Designing a small binder for Cgi121

The surface our binder covers on Cgi121, a KEOPS complex subunit from Methanomicrobia, is made mostly of helices and loops, with hydrophobic side chains lying among charged ones. The binder, 64 residues long, meets it chiefly through its first and third helices. Every structure and outcome here comes from computation, not experiment.

The target sequence: MLDSEGKKQEKEHGINCRIVAGNLSISDVADFLSGLKAIAHKYAVTIQAMNAELIAGEEHIQSAVEKAIRALKREKGITSDLGLEILLYASGRRQIERALGMGVTEGKKNVAIVIVDERGEKELEVVAEEVKGKIGIEEVPIRELESDLSNSNKKGRIKEFFSITEDEVTAVGEEKLKMLVLERVALLDVLK

The starting binder: HETEEERDIRVLKESREMIRRLWKDEGIRDPKELAARIRKEFGGQLTSDVASQVLQLIERMPPQ

Here is the predicted structure of the unmutated complex.
């Protein structure tokens, strides 16, 4: 069966994605994006860079990737571009222009770069090494994306960007901010 | 009386439309040339962050 064979391949490798998180200085955004696009083309993968100040942890990105792939496989995506669809789910926004608020900008930045192979066939660590070499990122352990949530400035940026109200925070507890973000991602197709 | 967020969203929406026209009608393919045309049109409304987001829109255009 197609579903069994496809799910077997995905299950054997999980969601075939690799996240590179860390610091870098982006002096020319056009060159940065061009470099990532060239690598994505070379390996026939999707590469999407995101502002890590708006990322609530590894699970946040993994959920967005999973949901974006599922939406495109079902021909129910908001766009036809997997990278942009990932941004839409990760931002909890259905409007492209609002989702771009999670994109990278010029300057010294904390970024999260997700590398996705929809077919589950590529060795993504090879791609990740080429990405790191090309952009010169100071990679940090992926768990720091979630531990950074204890930072009050990052919490404030996330609450503002995702329109998380103080009533919601009170209802679940401050330590559960990630859960509210994941809810926005999970409910994208229902929320307007 | 447009807020800053509303202005940024409008500029991005108008930029996406303009990129499509430059691509289709004028045949411009160079990302930096497309970005320069957008910057000329919007001037100071194209802040550094919005300009970076415009570049993401441009990088998603098809190669032909």
């Amino acid at each position: 069966m197609l579903d069994s064979e496809g799910k077997k391949q995905e299950k054997e490798h999980g969601i075939n994605c690799r996240i590179v998180a860390g610091n870098l200085s982006i002096s020319d955004v056009a060159d940065f994006l061009s470099g990532l696009k060239a690598i994505a083309h070379k390996y026939a993968v999707t590469i999407q860079a995101m502002n890590a100040e708006l990322i609530a942890g590894e699970e946040h990105i993994q959920s967005a990737v999973e949901k974006a792939i599922r939406a495109l496989k079902r021909e129910k995506g908001i766009t036809s571009d997997l990278g942009l669809e990932i941004l839409l789910y990760a931002s909890g926004r259905r409007q492209i222009e609002r989702a771009l608020g999670m994109g990278v900008t010029e300057g010294k930045k904390n970024v999260a770069i997700v590398i996705v192979d929809e077919r589950g066939e590529k060795e993504l660590e090879v791609v990740a090494e080429e990405v790191k070499g090309k952009i010169g990122i100071e990679e940090v352990p992926i768990r720091e994306l979630e531990s950074d949530l204890s930072n009050s400035n990052k919490k404030g940026r996330i609450k503002e960007f995702f329109s998380i109200t103080e009533d919601e925070v009170t209802a679940v507890g401050e330590e559960k901010l990630k859960m509210l973000v994941l809810e926005r991602v999970a409910l994208l197709d229902v929320l307007k | 009386h447009e807020t800053e967020e509303e202005r940024d969203i409008r500029v991005l929406k108008e930029s996406r439309e303009m990129i499509r026209r430059l691509w289709k009608d004028e045949g411009i393919r160079d990302p930096k040339e497309l970005a320069a045309r957008i910057r000329k049109e919007f001037g100071g409304q194209l802040t550094s962050d919005v300009a970076s987001q415009v570049l993401q829109l441009i990088e998603r255009m098809p190669p032909q």

Each design is compared with the reference, meaning the best so far, and every swap is in the binder.

Would p.Lys32Leu leave the binder holding the target any differently? Yes, far more weakly, by prediction. Lys32, on the second helix, forms salt bridges with the target's Asp28 and Asp31. Leucine has no charge to offer them, which may be why the model cannot place this design reliably.

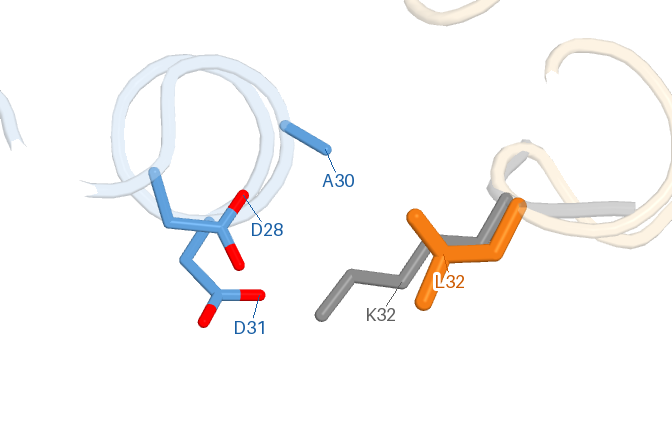
The p.Lys32Leu swap, overlaid on the earlier pose near target Asp28 and Asp31, with the old side chain gray, the new one orange and target residues blue. Only one of the repeated predictions is pictured each time, with dashes for its possible hydrogen bonds; a bond that most other predictions lack is treated as absent in the text.

What is your verdict on p.Lys13Arg, p.Lys32Phe, p.Leu57Lys and p.Arg60Tyr together: help, hindrance or neither? A large predicted hindrance. Position 13 stays positive beside the target's Glu97, but a charge replaces the leucine touching target Leu100, and aromatic rings replace the salt bridge partners of target Asp28, Asp31 and Asp81. No dependable pose emerges, and we cannot single out one swap.

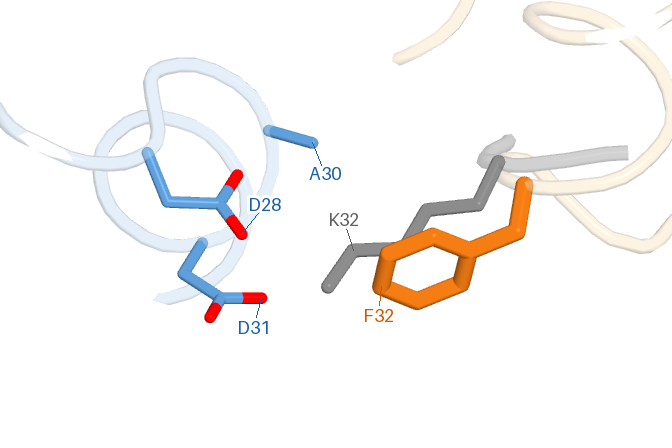
The p.Lys32Phe swap, overlaid on the earlier pose near target Asp28, Ala30 and Asp31.

With p.Glu5Ile, p.Lys32Ser, p.Gln53Ala and p.Gln56Leu, would the binder hold on more firmly? No, much less firmly in the model, and its position is uncertain. The salt bridge from Glu5 to target Arg98 is given up, as are those of Lys32. Gln53 and Gln56 hydrogen bond to the target backbone at Leu100 and Val104 respectively, which alanine and leucine side chains cannot do. Any of these losses could matter.

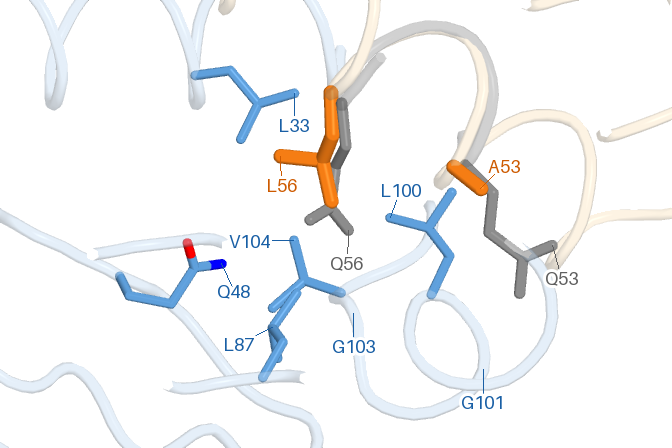
The p.Gln56Leu and p.Gln53Ala swaps, overlaid on the earlier pose near target Leu33, Leu100 and Val104.

Would the p.Arg60Glu design bind less well than the reference? Yes, it is predicted to bind far less well. Arg60, just past the third helix, pairs with the target's Asp81, hydrogen bonds to its Gln48 and leans against its Leu84. Glutamate would bring a negative charge up to Asp81, and repulsion could explain why no convincing complex is found.

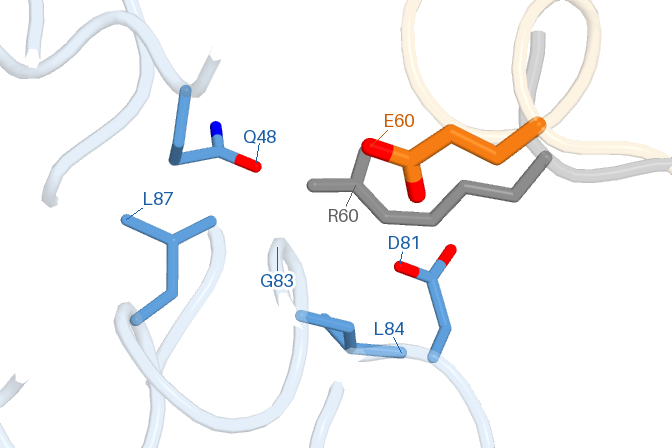
The p.Arg60Glu swap, overlaid on the earlier pose near target Gln48, Asp81 and Leu84.

How does p.Ser48Lys affect recognition of the target? Predicted recognition improves. On the third helix, the serine's hydrogen bond to target Glu106 gives way to a lysine lying against that residue. A long, positive side chain plausibly suits this acidic neighbour, although no salt bridge appears. Binder Asp49 and Ser52 lose hydrogen bonds, while Gln56 gains contact with target Gly103 and Arg60 bonds to the backbone of target Ile47. The reference now carries Lys48.

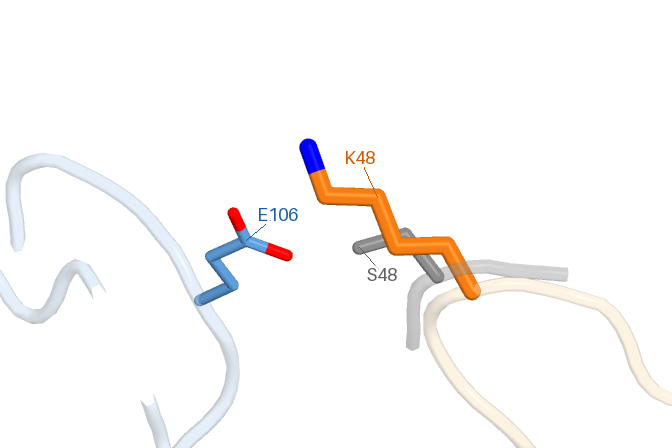
The p.Ser48Lys swap beside target Glu106.

Up, down or flat: where do p.Arg16His, p.Ser52Met, p.Gln53Lys and p.Leu57Ile take binding? Far down, says the prediction, with no trustworthy pose. Histidine is shorter than Arg16 and mostly neutral, so it is a poor substitute in the salt bridge with target Glu97. Methionine adds bulk where Ser52 meets target Val29 and Thr105, and the other swaps alter side chains touching target Leu100. Their effects cannot be separated.

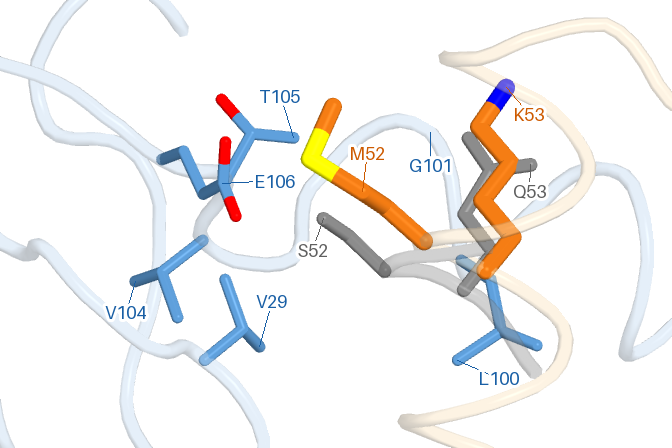
The p.Ser52Met and p.Gln53Lys swaps near target Val29, Leu100 and Thr105.

Would p.Glu5Leu, p.Lys13Arg, p.Arg16Lys and p.Arg60Ser make any difference to binding? Yes, the modelled binding is far weaker, and the binder's placement is doubtful. Positions 13 and 16 keep their charge beside target Glu97, though their reach changes. Leucine cannot pair with target Arg98, and serine lacks the charge and length that let Arg60 engage target Asp81, Gln48 and Ile47. The cost belongs to the set as a whole.

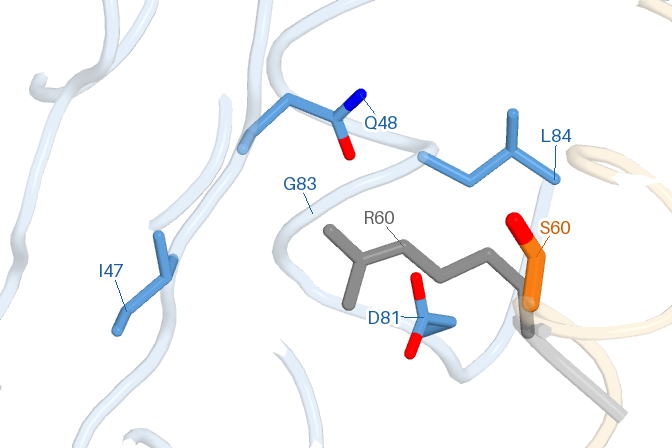
The p.Arg60Ser swap near target Ile47, Gln48 and Asp81.

Is p.Arg60Val a help, a hindrance or neither? A help, according to the model. Valine gives up the arginine's salt bridge and hydrogen bonds and simply rests against target Asp81, while the binder's last residue, Gln64, gains contact with target Thr79. Perhaps a compact, uncharged side chain lets the tail settle. Since the salt bridge proves dispensable here, glutamate's earlier result more likely reflects the charge it added. Val60 joins Lys48 in the reference.

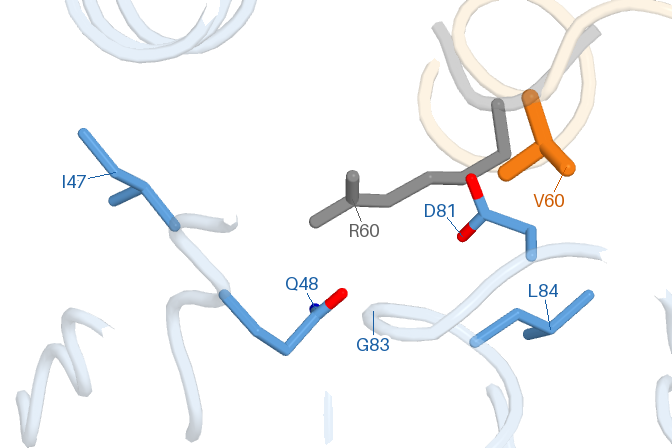
The p.Arg60Val swap near target Gln48, Asp81 and Leu84.

Given p.Lys48Gln, p.Ser52Tyr, p.Glu59Asp and p.Gln64Ser, would the binder grip more firmly? No, the expected grip is much looser, and the model settles on no pose. The positive charge beside target Glu106 goes, and a large ring may crowd target Val29 and Thr105. Glu59, which pairs with target Lys37, is shortened, as is Gln64, which hydrogen bonds to target Ser80. Each is a possible contributor.

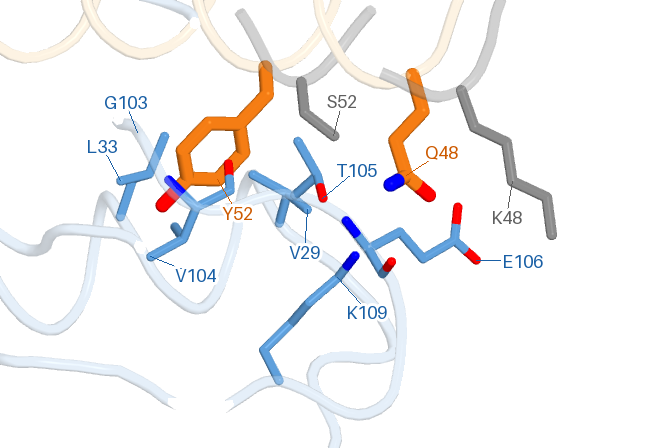
The p.Ser52Tyr and p.Lys48Gln swaps, overlaid on the earlier pose near target Val29, Thr105 and Glu106.

Would the p.Asp49Tyr design bind less well? Yes, less well in the prediction. Tyrosine touches target Thr105 from the third helix just as aspartate does, and Lys48 even gains a salt bridge with target Glu106. The contacts do not explain the decline, so an added salt bridge is no guarantee of a better design.

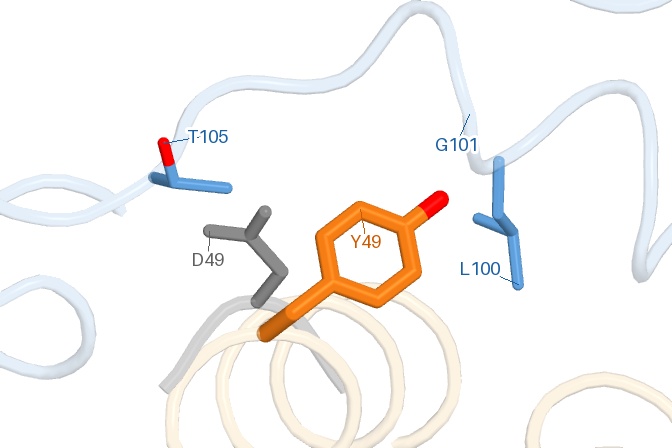
The p.Asp49Tyr swap near target Leu100, Gly101 and Thr105.

What does p.Lys13Ile do to recognition? Predicted recognition suffers greatly. Isoleucine still lies against target Glu97 from the first helix, but without lysine's complementary charge. The contacts that disappear are elsewhere: Gln64 loses its hold on target Thr79 and its hydrogen bonds to target Ser80. The binder may have shifted slightly, though the local contact does not tell us why.

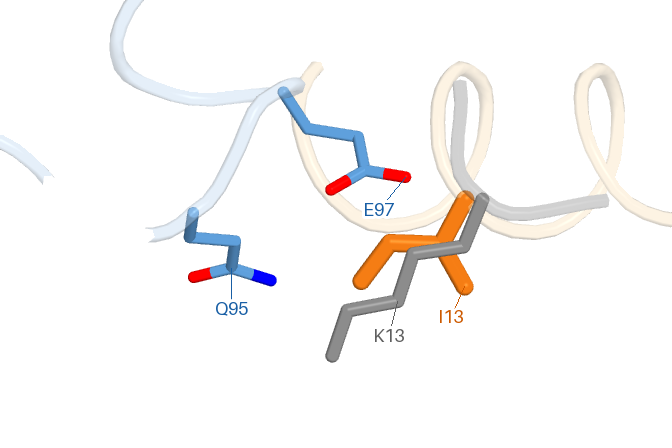
The p.Lys13Ile swap near target Gln95 and Glu97.

Does p.Phe42His send binding up, down or leave it flat? Sharply down, as computed. Neither side chain at this second helix position keeps steady contact with the target. Yet Arg16 parts from target Ile96, Glu59 loses its backbone hydrogen bond to target Lys37, and Gln64 leaves target Thr79. Phenylalanine may support the binder's own fold in a way that the more polar histidine cannot.

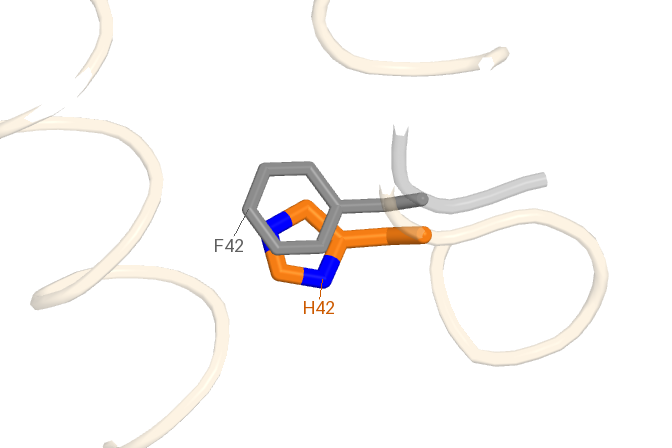
The p.Phe42His swap, with no target residue close enough to be drawn.

Would the binder bind any differently with p.Gln64Arg? Yes, far more weakly in the model. Gln64 nestles against target Thr79 and Leu84 and hydrogen bonds to both the side chain and backbone of target Ser80. Arginine only grazes Ser80. Glutamine's shorter, neutral amide, which can both donate and accept hydrogen bonds, seems better suited to this loop.

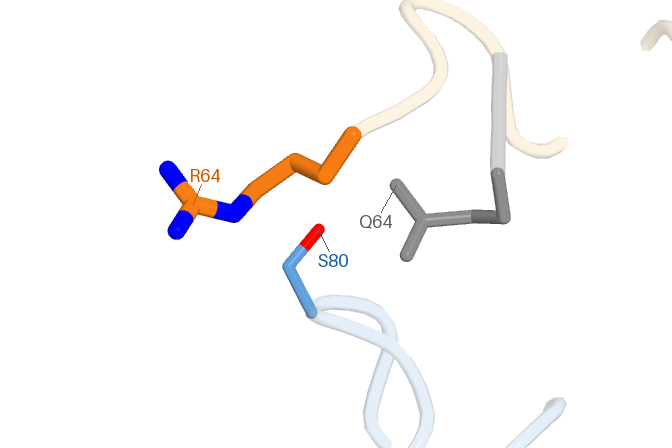
The p.Gln64Arg swap near target Ser80, with the old binder overlaid on the new pose.

How would you judge p.Leu12Arg: help, hindrance or neither? A severe predicted hindrance. Leu12 sits on the first helix against target Glu97, so a positive charge might look attractive. But binder Lys13 and Arg16 are already there, and another long, charged side chain may crowd them or spoil the leucine's fit. The binder's position is too uncertain to tell.

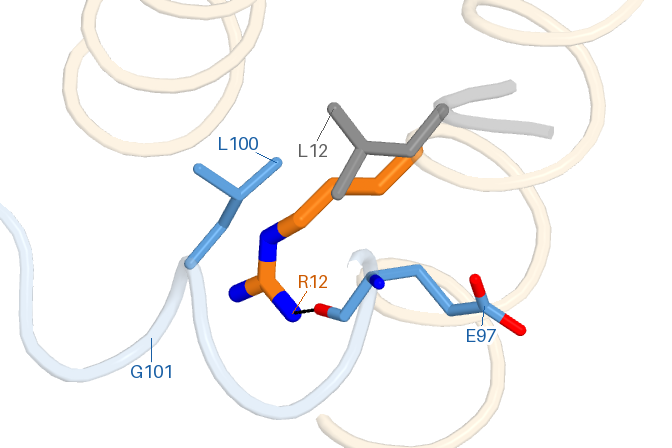
The p.Leu12Arg swap near target Glu97, Leu100 and Gly101.

Would p.Leu55Lys give a firmer hold? No, the computed hold is much weaker. Lysine touches target Val29 and Ala30 from the third helix, as leucine does, but brings a charge to a hydrophobic patch, which probably unsettles the fit. Although Glu59 gains a hydrogen bond to target Ser34, binder Arg16, Asp49 and Ser52 lose touch with target Ile96, Thr105 and Val29 respectively.

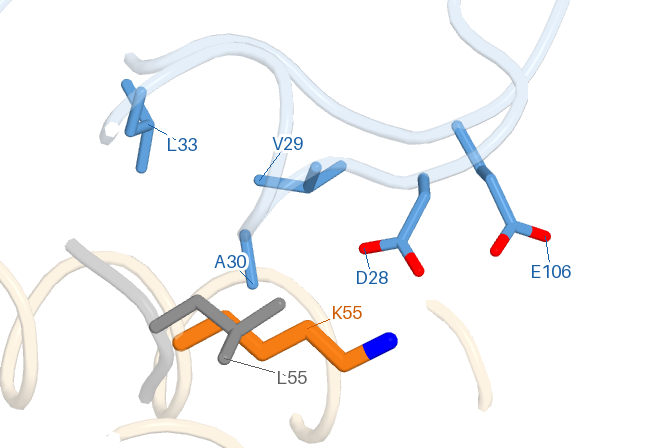
The p.Leu55Lys swap near target Val29, Ala30 and Leu33.

Would a design with p.Glu5Asp, p.Leu12Lys, p.Gln56Tyr and p.Glu59Ala bind less well? Yes, far less well by prediction, and no reliable arrangement appears. Aspartate shortens the reach to target Arg98, lysine replaces the leucine against target Glu97, and alanine cannot form a salt bridge with target Lys37. Tyrosine may also be too bulky where Gln56 fits among target Leu33, Leu100 and Gly103. We cannot divide the effect among them.

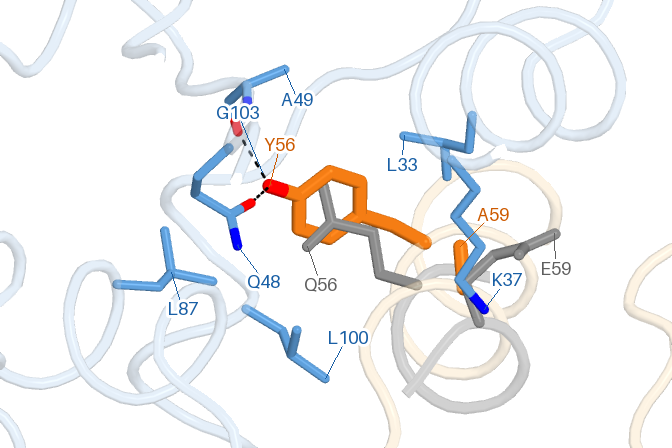
The p.Gln56Tyr and p.Glu59Ala swaps near target Leu33, Lys37 and Leu100.

What happens to recognition with p.Lys13Ile, p.Gln53Gly, p.Leu55Ala and p.Glu59Phe? Modelled recognition improves, and this design becomes the reference. Phe59 gives up the salt bridge with target Lys37 but keeps the backbone hydrogen bond, and spreads across target Ala30, Leu33, Ser34 and Lys37. One helical turn away, Ala55 retains contact with Ala30 only, possibly leaving room for the ring. Gly53 scarcely reaches target Leu100, Asp49 leaves target Thr105, and Ile13 remains against target Glu97. No single swap can take the credit, and since p.Lys13Ile is costly alone, its effect may depend on its companions.

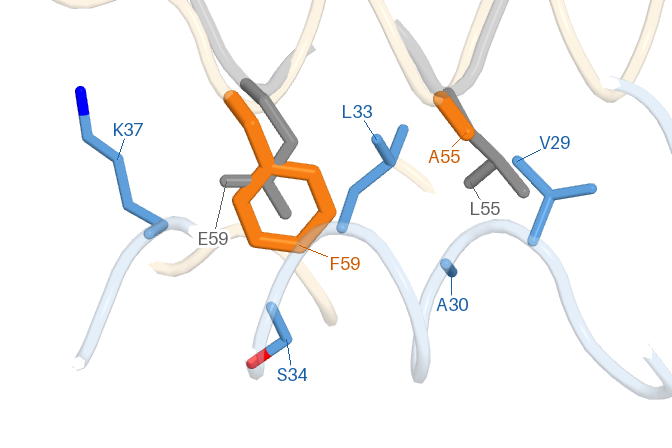
The p.Glu59Phe and p.Leu55Ala swaps near target Ala30, Leu33, Ser34 and Lys37.

That design is the best overall, predicted to bind far better than the starting binder and with a confidently modelled interface. It carries p.Lys13Ile, p.Ser48Lys, p.Gln53Gly, p.Leu55Ala, p.Glu59Phe and p.Arg60Val.

Its sequence: HETEEERDIRVLIESREMIRRLWKDEGIRDPKELAARIRKEFGGQLTKDVASGVAQLIFVMPPQ

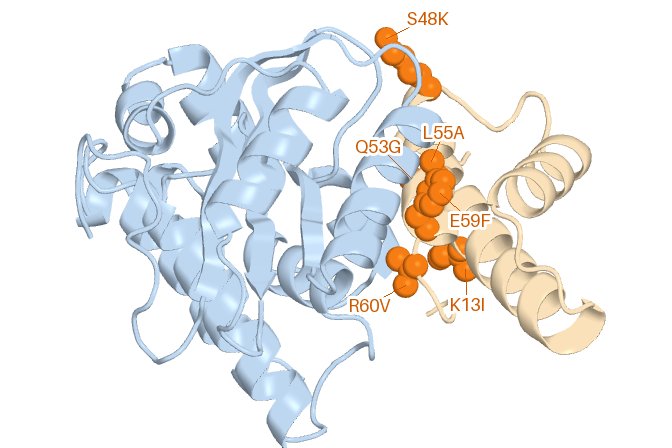
The whole final complex, with the target pale blue, the binder pale orange and the side chains that differ from the start as orange spheres.

So what does this target want? On the binder's first helix, the predictions favor Glu5 and Arg16 as charge partners for target Arg98 and Glu97, with Ile9 and Leu12 resting alongside. On the third, they favor lysine at 48 beside target Glu106, and the best design keeps a small Ser52 against target Val29 and Thr105, with Gln56 and Leu57 against target Leu100. The target's Ala30 and Leu33 appear to suit nonpolar cover, supplied by Ala55 and Phe59, though those swaps are tested only within a group. In the tail, the predictions favor a compact valine at 60 against target Asp81 and glutamine at 64 to bond with target Ser80.

They argue against arginine at binder positions 12 and 64, lysine at 55, glutamate at 60, tyrosine at 49, and isoleucine at 13 as a lone swap. They also favor keeping Phe42, which may support the fold, and Lys32, whose replacement is costly in the starting binder even though its salt bridges are absent from the final interface.